Biochemist: Which surface of the target does this binder cover?

Structural biologist: A stretch of beta strands and neighboring loops on the inhibitor of vertebrate lysozyme, Ivy, from Rhizobiaceae. All structures here are computer models, and the effects on binding are predicted by scoring them, not measured.

Biochemist: The Ivy sequence is: MAGRRHRGWTVGAVLFGLGLSVLWPLASHAAEPVLSGNFLPAIVASSEPHRAALEALIKGRPGLPPWVRNMIRQPRYVALASTRVETGGVAMQLFTACEAGRCDESRISVLFSEDGKRAVARIVDRKLGEKLLGDPSAEELGALLR

The starting minibinder, 76 residues long, is: GVTYLSEDEFLEIAEKLSNELIRRGIAEPDDVVQVDVKPRLENGVVPITAIVKSDKGVKFIRAAFKDNRFEIEVLE

Predicted complex (target, then binder):
């Protein structure tokens, strides 16, 4: 008649009290990186949200320059310091990089939100043409064309 | 005041610096070069800082660009 309630209650309450201490260390390590004035390879190396967002833009996509396809695992490019851009009243950070030795032929611009939940990109390559990634809005596209 | 450069001008200066670092033996062609190109000063100088990242470590670079030439200091 009452067997189920007795078995679950006591153990659950004790474990709940111990769970609070776990949250504190994780929060201190999950701090967002400083994007302003930073560099694309540094952000990709130090921030899982931004790395994952960039990977989602490029993974499995046909027609990417090889240096872009490999840029997360084997970064071999020239990167500019980011600039802050307003898109519809939302602050974002624009990162520009280009293929080492061929910067006039192949480049990428990446627009990130501070938390990495929004990423869009524009690739311009002499042979492969222009490619837009992440379905940029009109204002985001305006920022990528700077 | 300062004069802000276009994106194309920033990239051109960054590529020229990267090529110069390779020519001087400070960087290898496969190194990652992070370049912060500042606005042009009233005296025509473009201040630059850069980081060369290789398998062997990191080099910090202070540079200045004027009259199509670089002055380069490796900060170690």
């Amino acid at each position: 008649m009452a067997g189920r309630r007795h078995r679950g209650w006591t153990v659950g309450a004790v474990l709940f009290g111990l769970g609070l201490s776990v949250l504190w260390p994780l929060a201190s390590h999950a701090a967002e990186p400083v994007l302003s004035g930073n560099f694309l390879p540094a952000i990709v190396a130090s921030s899982e949200p931004h790395r994952a967002a960039l990977e989602a833009l490029i993974k499995g996509r046909p027609g990417l320059p090889p240096w872009v396809r490999n840029m997360i695992r084997q970064p071999r490019y020239v990167a500019l310091a980011s600039t802050r851009v307003e898109t519809g009243g939302v602050a974002m950070q624009l990162f520009t990089a280009c293929e080492a030795g061929r910067c006039d032929e192949s480049r990428i611009s990446v627009l990130f939100s501070e938390d990495g939940k929004r990423a869009v990109a524009r690739i311009v390559d002499r042979k492969l043409g222009e490619k837009l990634l992440g379905d940029p809005s009109a204002e985001e596209l305006g920022a990528l064309l700077r | 005041g300062v004069t802000y450069l276009s994106e194309d001008e920033f990239l051109e200066i960054a590529e020229k610096l990267s090529n110069e670092l390779i020519r001087r033996g400070i960087a290898e062609p496969d190194d990652v070069v992070q370049v912060d190109v500042k606005p042009r000063l009233e005296n025509g100088v473009v201040p630059i800082t850069a980081i060369v990242k290789s398998d062997k470590g990191v080099k910090f670079i202070r540079a200045a660009f004027k009259d199509n030439r670089f002055e380069i200091e490796v900060l170690e």

Each round alters the parent, the best binder so far. What does D36->G do?

Structural biologist: The modelled interaction gets much weaker. D36, in the binder's first strand, rests against Ivy's A81, while the glycine variant has no reliable predicted placement. Losing the side chain may cost that contact and loosen the strand.

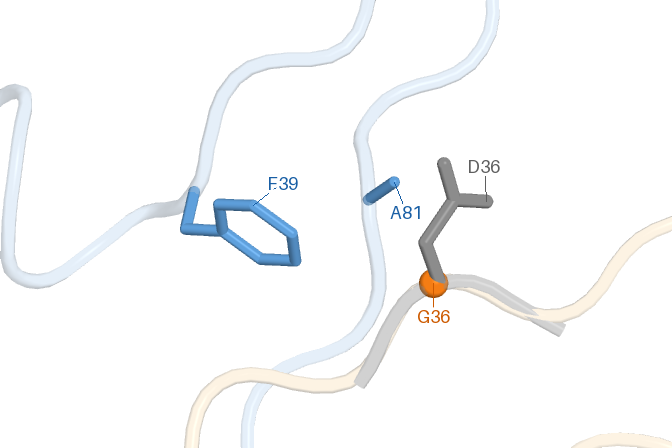
D36->G laid onto the parent's pose near Ivy's F39 and A81, with the old side chain gray, the new residue orange and target residues blue. In every panel, a dashed line is a polar contact in that particular model; the description keeps to bonds found in a majority of the models.

Biochemist: And K53->I, in the second strand?

Structural biologist: It is level by the score. Lysine only grazes Ivy's A42 and isoleucine makes no lasting contact, so little seems at stake. K53 stays.

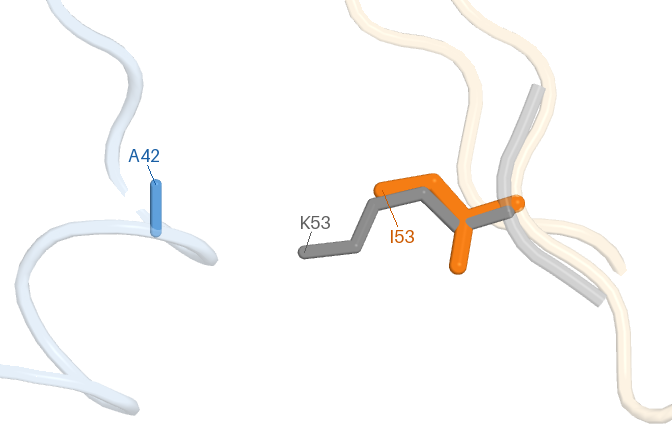
K53->I beside Ivy's A42.

Biochemist: What about Q34->R together with D36->N?

Structural biologist: That pair is far inferior by the score. In the parent's first strand, Q34 lies against Ivy's F39 and P41, and D36 against its A81. The variant cannot be placed with confidence. Arginine's charge may suit that nonpolar patch poorly, but this round cannot separate the substitutions.

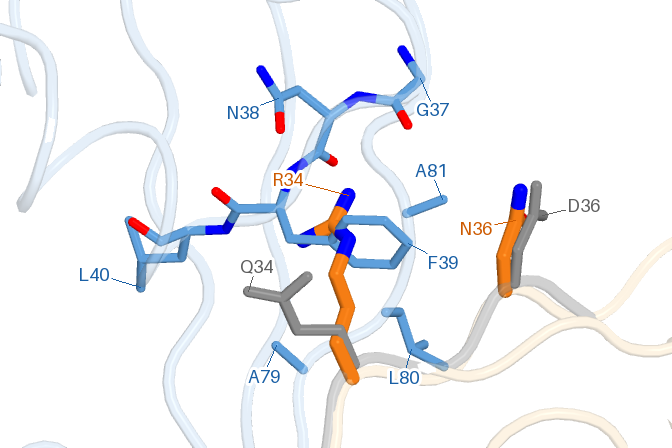
Q34->R and D36->N laid onto the parent's pose, near Ivy's F39, A79 and A81.

Biochemist: Then D36->N alone?

Structural biologist: The modelled interaction weakens, though less than with the pair, suggesting that R34 adds harm there. Asparagine is about aspartate's size but neutral, and the binder's placement becomes uncertain. Charge may matter, although D36's contact with Ivy's A81 does not explain why.

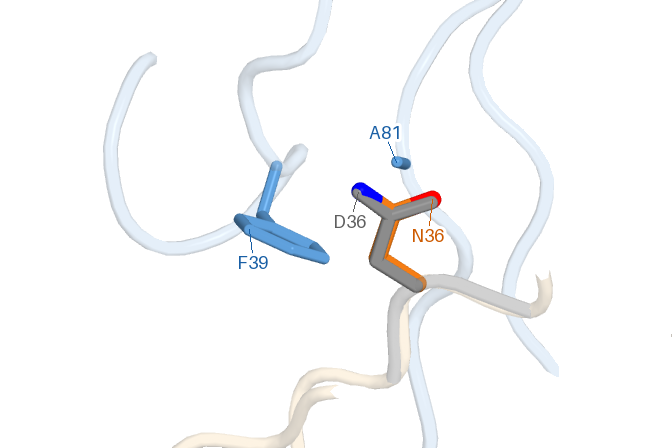
D36->N laid onto the parent's pose, beside Ivy's F39 and A81.

Biochemist: How does Q34->H fare?

Structural biologist: It is inferior by the score. Glutamine's packing against Ivy's F39 and P41 gives way to no dependable arrangement. Perhaps a rigid, polar ring fits there less readily than a flexible chain.

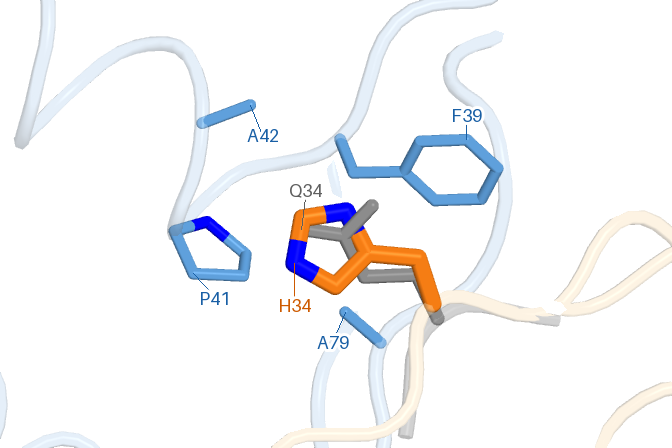
Q34->H laid onto the parent's pose, near Ivy's F39 and P41.

Biochemist: And D36->L?

Structural biologist: The predicted interaction gets weaker. Leucine might seem a natural partner for Ivy's A81, yet the variant finds no convincing placement. With glycine, asparagine and leucine all behind aspartate, I infer that the carboxylate contributes something beyond packing.

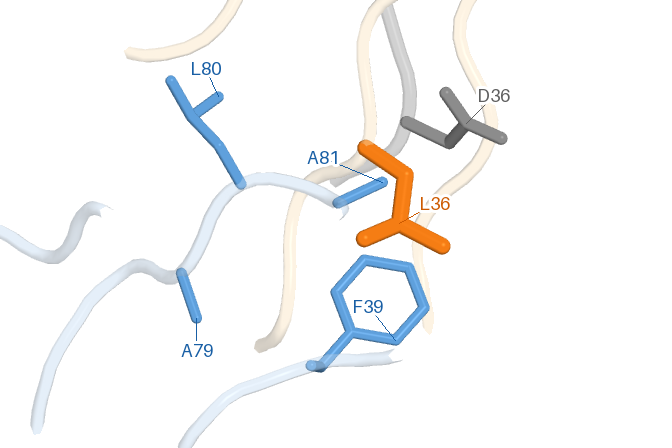
D36->L laid onto the parent's pose, near Ivy's F39, L80 and A81.

Biochemist: In the first helix, what comes of E7->Q?

Structural biologist: The modelled interaction is essentially unchanged. Glutamate hydrogen-bonds to Ivy's T96, whereas glutamine leans on Ivy's R146. One contact may offset the other, and E7 is retained.

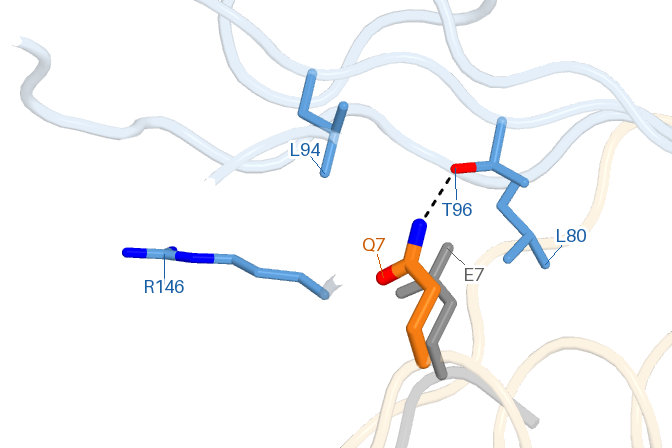
E7->Q among Ivy's L80, L94, T96 and R146.

Biochemist: What about V33->W, in the first strand?

Structural biologist: By the score, it is inferior. V33 forms backbone hydrogen bonds with Ivy's Y77 and A79, pairing the two proteins strand to strand. With tryptophan, the binding geometry is uncertain. Those bonds need no particular side chain, but a bulky ring could keep the backbones from lining up.

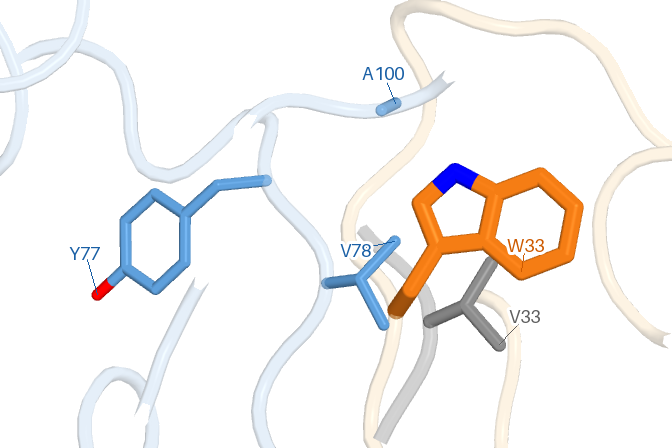
V33->W near Ivy's Y77, V78 and A100.

Biochemist: And L11->Q, in the first helix?

Structural biologist: The modelled interaction weakens sharply. Leucine nestles against Ivy's L80, T96 and R107, and no trustworthy placement emerges with glutamine. Burying a polar amide there probably costs its bonds to water without replacing them. The starting design is still the parent.

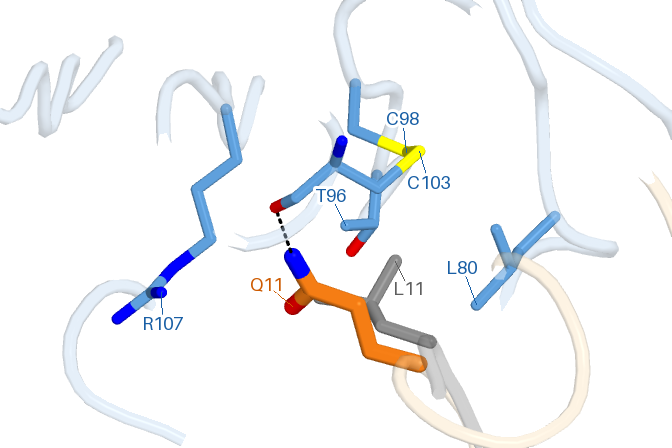
L11->Q facing Ivy's L80, T96, C98 and R107.

Biochemist: What happens with Q34->M?

Structural biologist: The modelled interaction gets much stronger, and this becomes the parent. Methionine touches the same Ivy residues as glutamine, F39 and P41. It keeps a flexible, unbranched shape but replaces the amide with a nonpolar thioether, which likely suits those rings better than glutamine, histidine or arginine does.

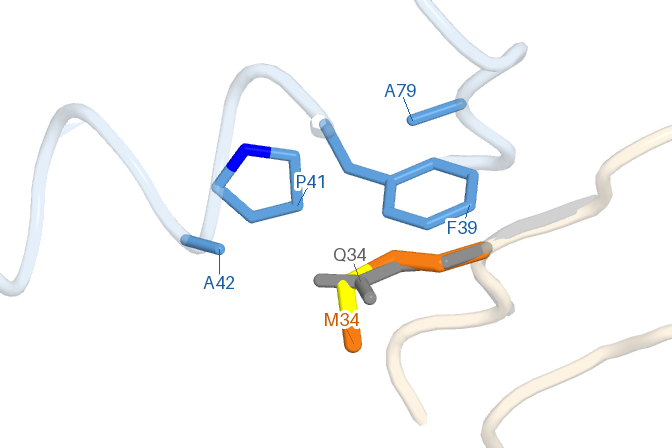
Q34->M beside Ivy's F39 and P41.

Biochemist: How about E15->D with N19->K, both in the first helix?

Structural biologist: Together they are superior by the score, and both carry forward. E15 touches Ivy's C103 and hydrogen-bonds to the backbone of its R102 and C103, but sits near the target's negative D104. The shorter D15 keeps only the C103 packing in this model. K19 reaches Ivy's G101, where N19 has no stable contact. Less repulsion or the added contact could explain the gain, but neither substitution is tested alone.

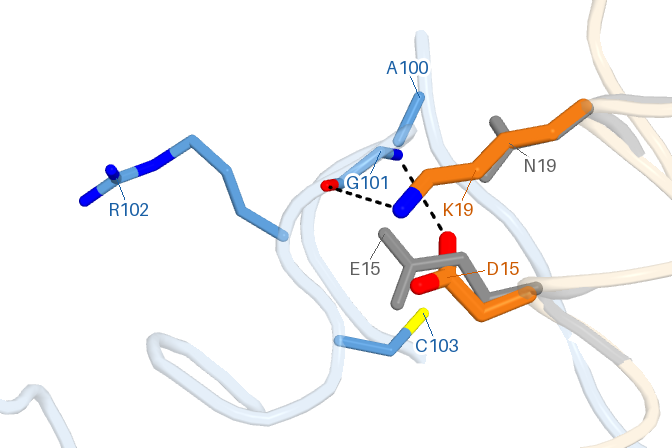
E15->D and N19->K near Ivy's G101, R102 and C103, with the old binder laid onto the new pose.

Biochemist: And F10->K, in the same helix?

Structural biologist: The predicted interaction strengthens, so K10 joins the parent. Both side chains lie against Ivy's L80, and the binder shifts its position. Lysine's hydrocarbon stem may preserve the packing while its charged tip stays in water, though that shared contact does not explain the gain.

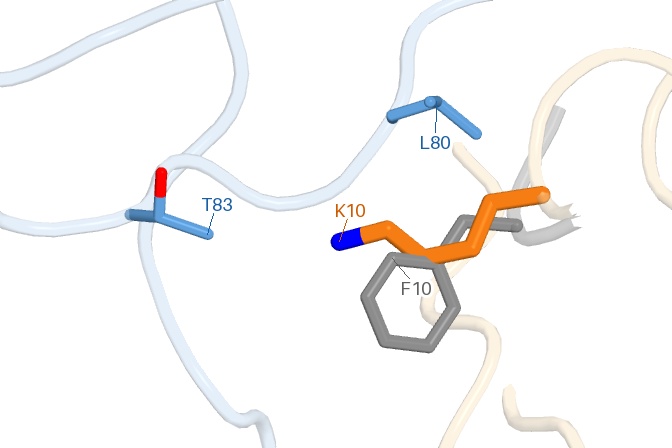
F10->K beside Ivy's L80 and T83.

Biochemist: What does A64->T do in the third strand?

Structural biologist: It makes no real difference by the score. Neither residue holds a contact with Ivy, and the parent keeps alanine.

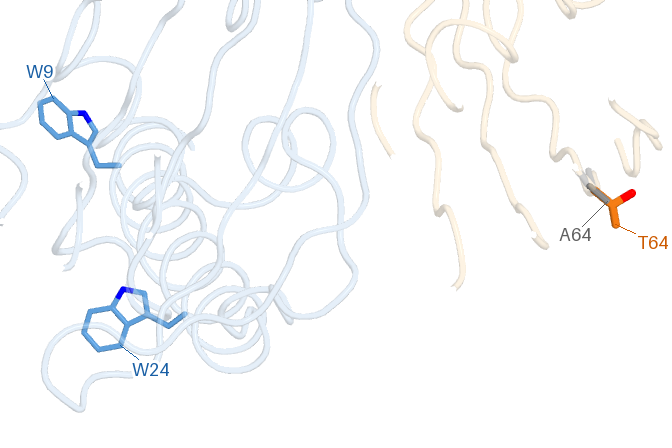
A64->T, with Ivy's W9 and W24 drawn.

Biochemist: And V32->S, in the first strand?

Structural biologist: The modelled interaction holds steady. Valine sits against Ivy's P41 and P75, while serine instead hydrogen-bonds to the P75 backbone. That looks like an even trade, and V32 stays.

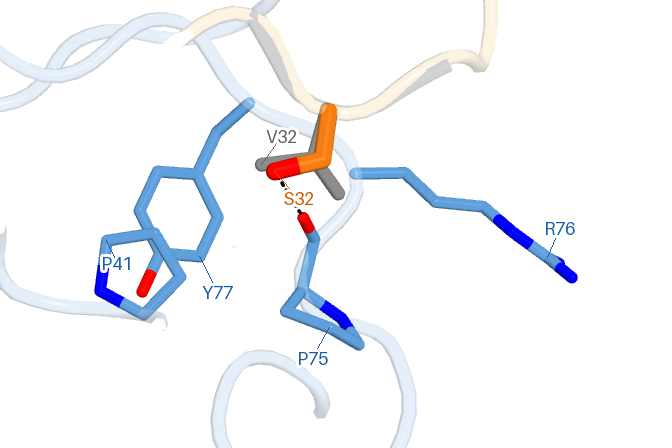
V32->S near Ivy's P41, P75, R76 and Y77.

Biochemist: What about F65->I, in the third strand?

Structural biologist: It roughly ties with the parent by the score and is not kept. Neither side chain engages Ivy consistently. Elsewhere, the binder's F60 picks up a contact with Ivy's P33, without evident benefit.

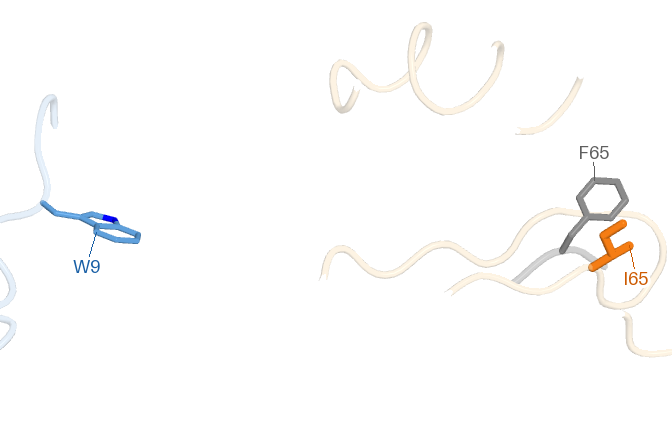
F65->I, with Ivy's W9 drawn.

Biochemist: And N43->H, in a binder loop?

Structural biologist: Predicted binding is about the same. Neither asparagine nor histidine settles against the target, and N43 remains.

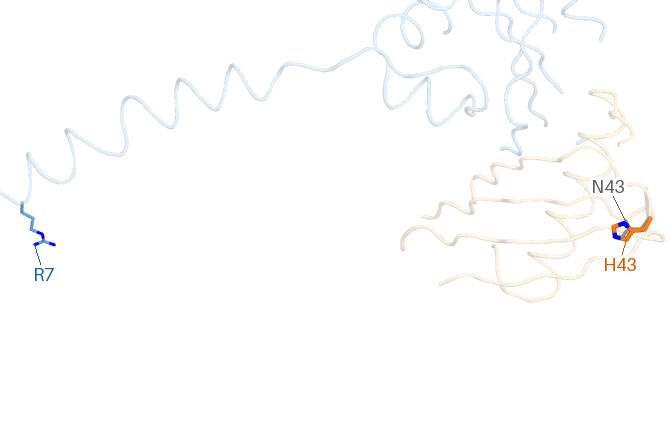
N43->H, with Ivy's R7 drawn.

Biochemist: How does V32->T fare alongside R62->L?

Structural biologist: The pair is comparable to the parent by the score, so neither is adopted. Threonine keeps valine's packing against Ivy's P41 and P75 and adds a hydrogen bond to the P75 backbone. Position 62, in the binder's third strand, has no persistent contact either way. Meanwhile, the binder's D30 loses its salt bridge to Ivy's R76, so gains and losses may cancel.

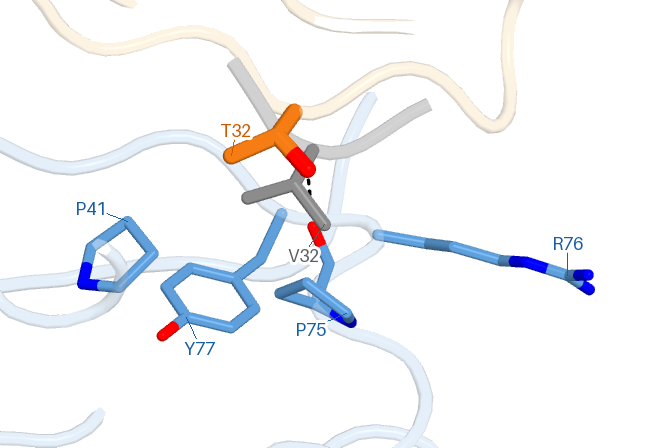
V32->T near Ivy's P41, P75, R76 and Y77.

Biochemist: Which design ranks highest overall?

Structural biologist: The one carrying F10->K, E15->D, N19->K and Q34->M. It is far superior to the start by the score, and its interface is predicted with confidence.

Its sequence is: GVTYLSEDEKLEIADKLSKELIRRGIAEPDDVVMVDVKPRLENGVVPITAIVKSDKGVKFIRAAFKDNRFEIEVLE

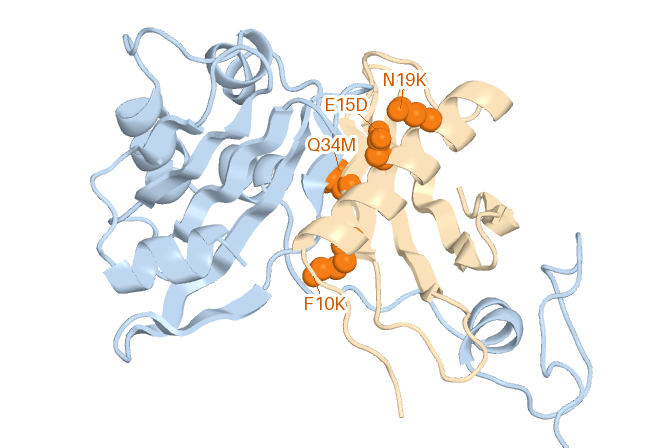
The whole final complex, with Ivy pale blue, the binder pale orange and side chains that differ from the start as orange spheres.

Biochemist: So what does this target want from a binder?

Structural biologist: The predictions favor a paired strand supported by a helix. In the strand, the binder's V33 and V35 form backbone hydrogen bonds along Ivy's Y77, A79 and A81. Between them, position 34 does best with flexible, nonpolar methionine against Ivy's F39 and P41. Aspartate is preferred at binder position 36, for unclear reasons, while position 32 tolerates small polar side chains.

In the helix, the models favor hydrophobic L11 against Ivy's L80, T96, C98 and R107, lysine over phenylalanine at position 10, and D15 paired with K19. Why that pair helps remains uncertain, since in the final model D15 lies near Ivy's D104 and K19 has no steady contact. The binder's D8 and D30 form salt bridges with Ivy's R107 and R76, respectively, though neither is varied.

The predictions argue against a polar amide at binder position 11, tryptophan at 33, histidine and probably arginine at 34, and glycine, asparagine or leucine at 36.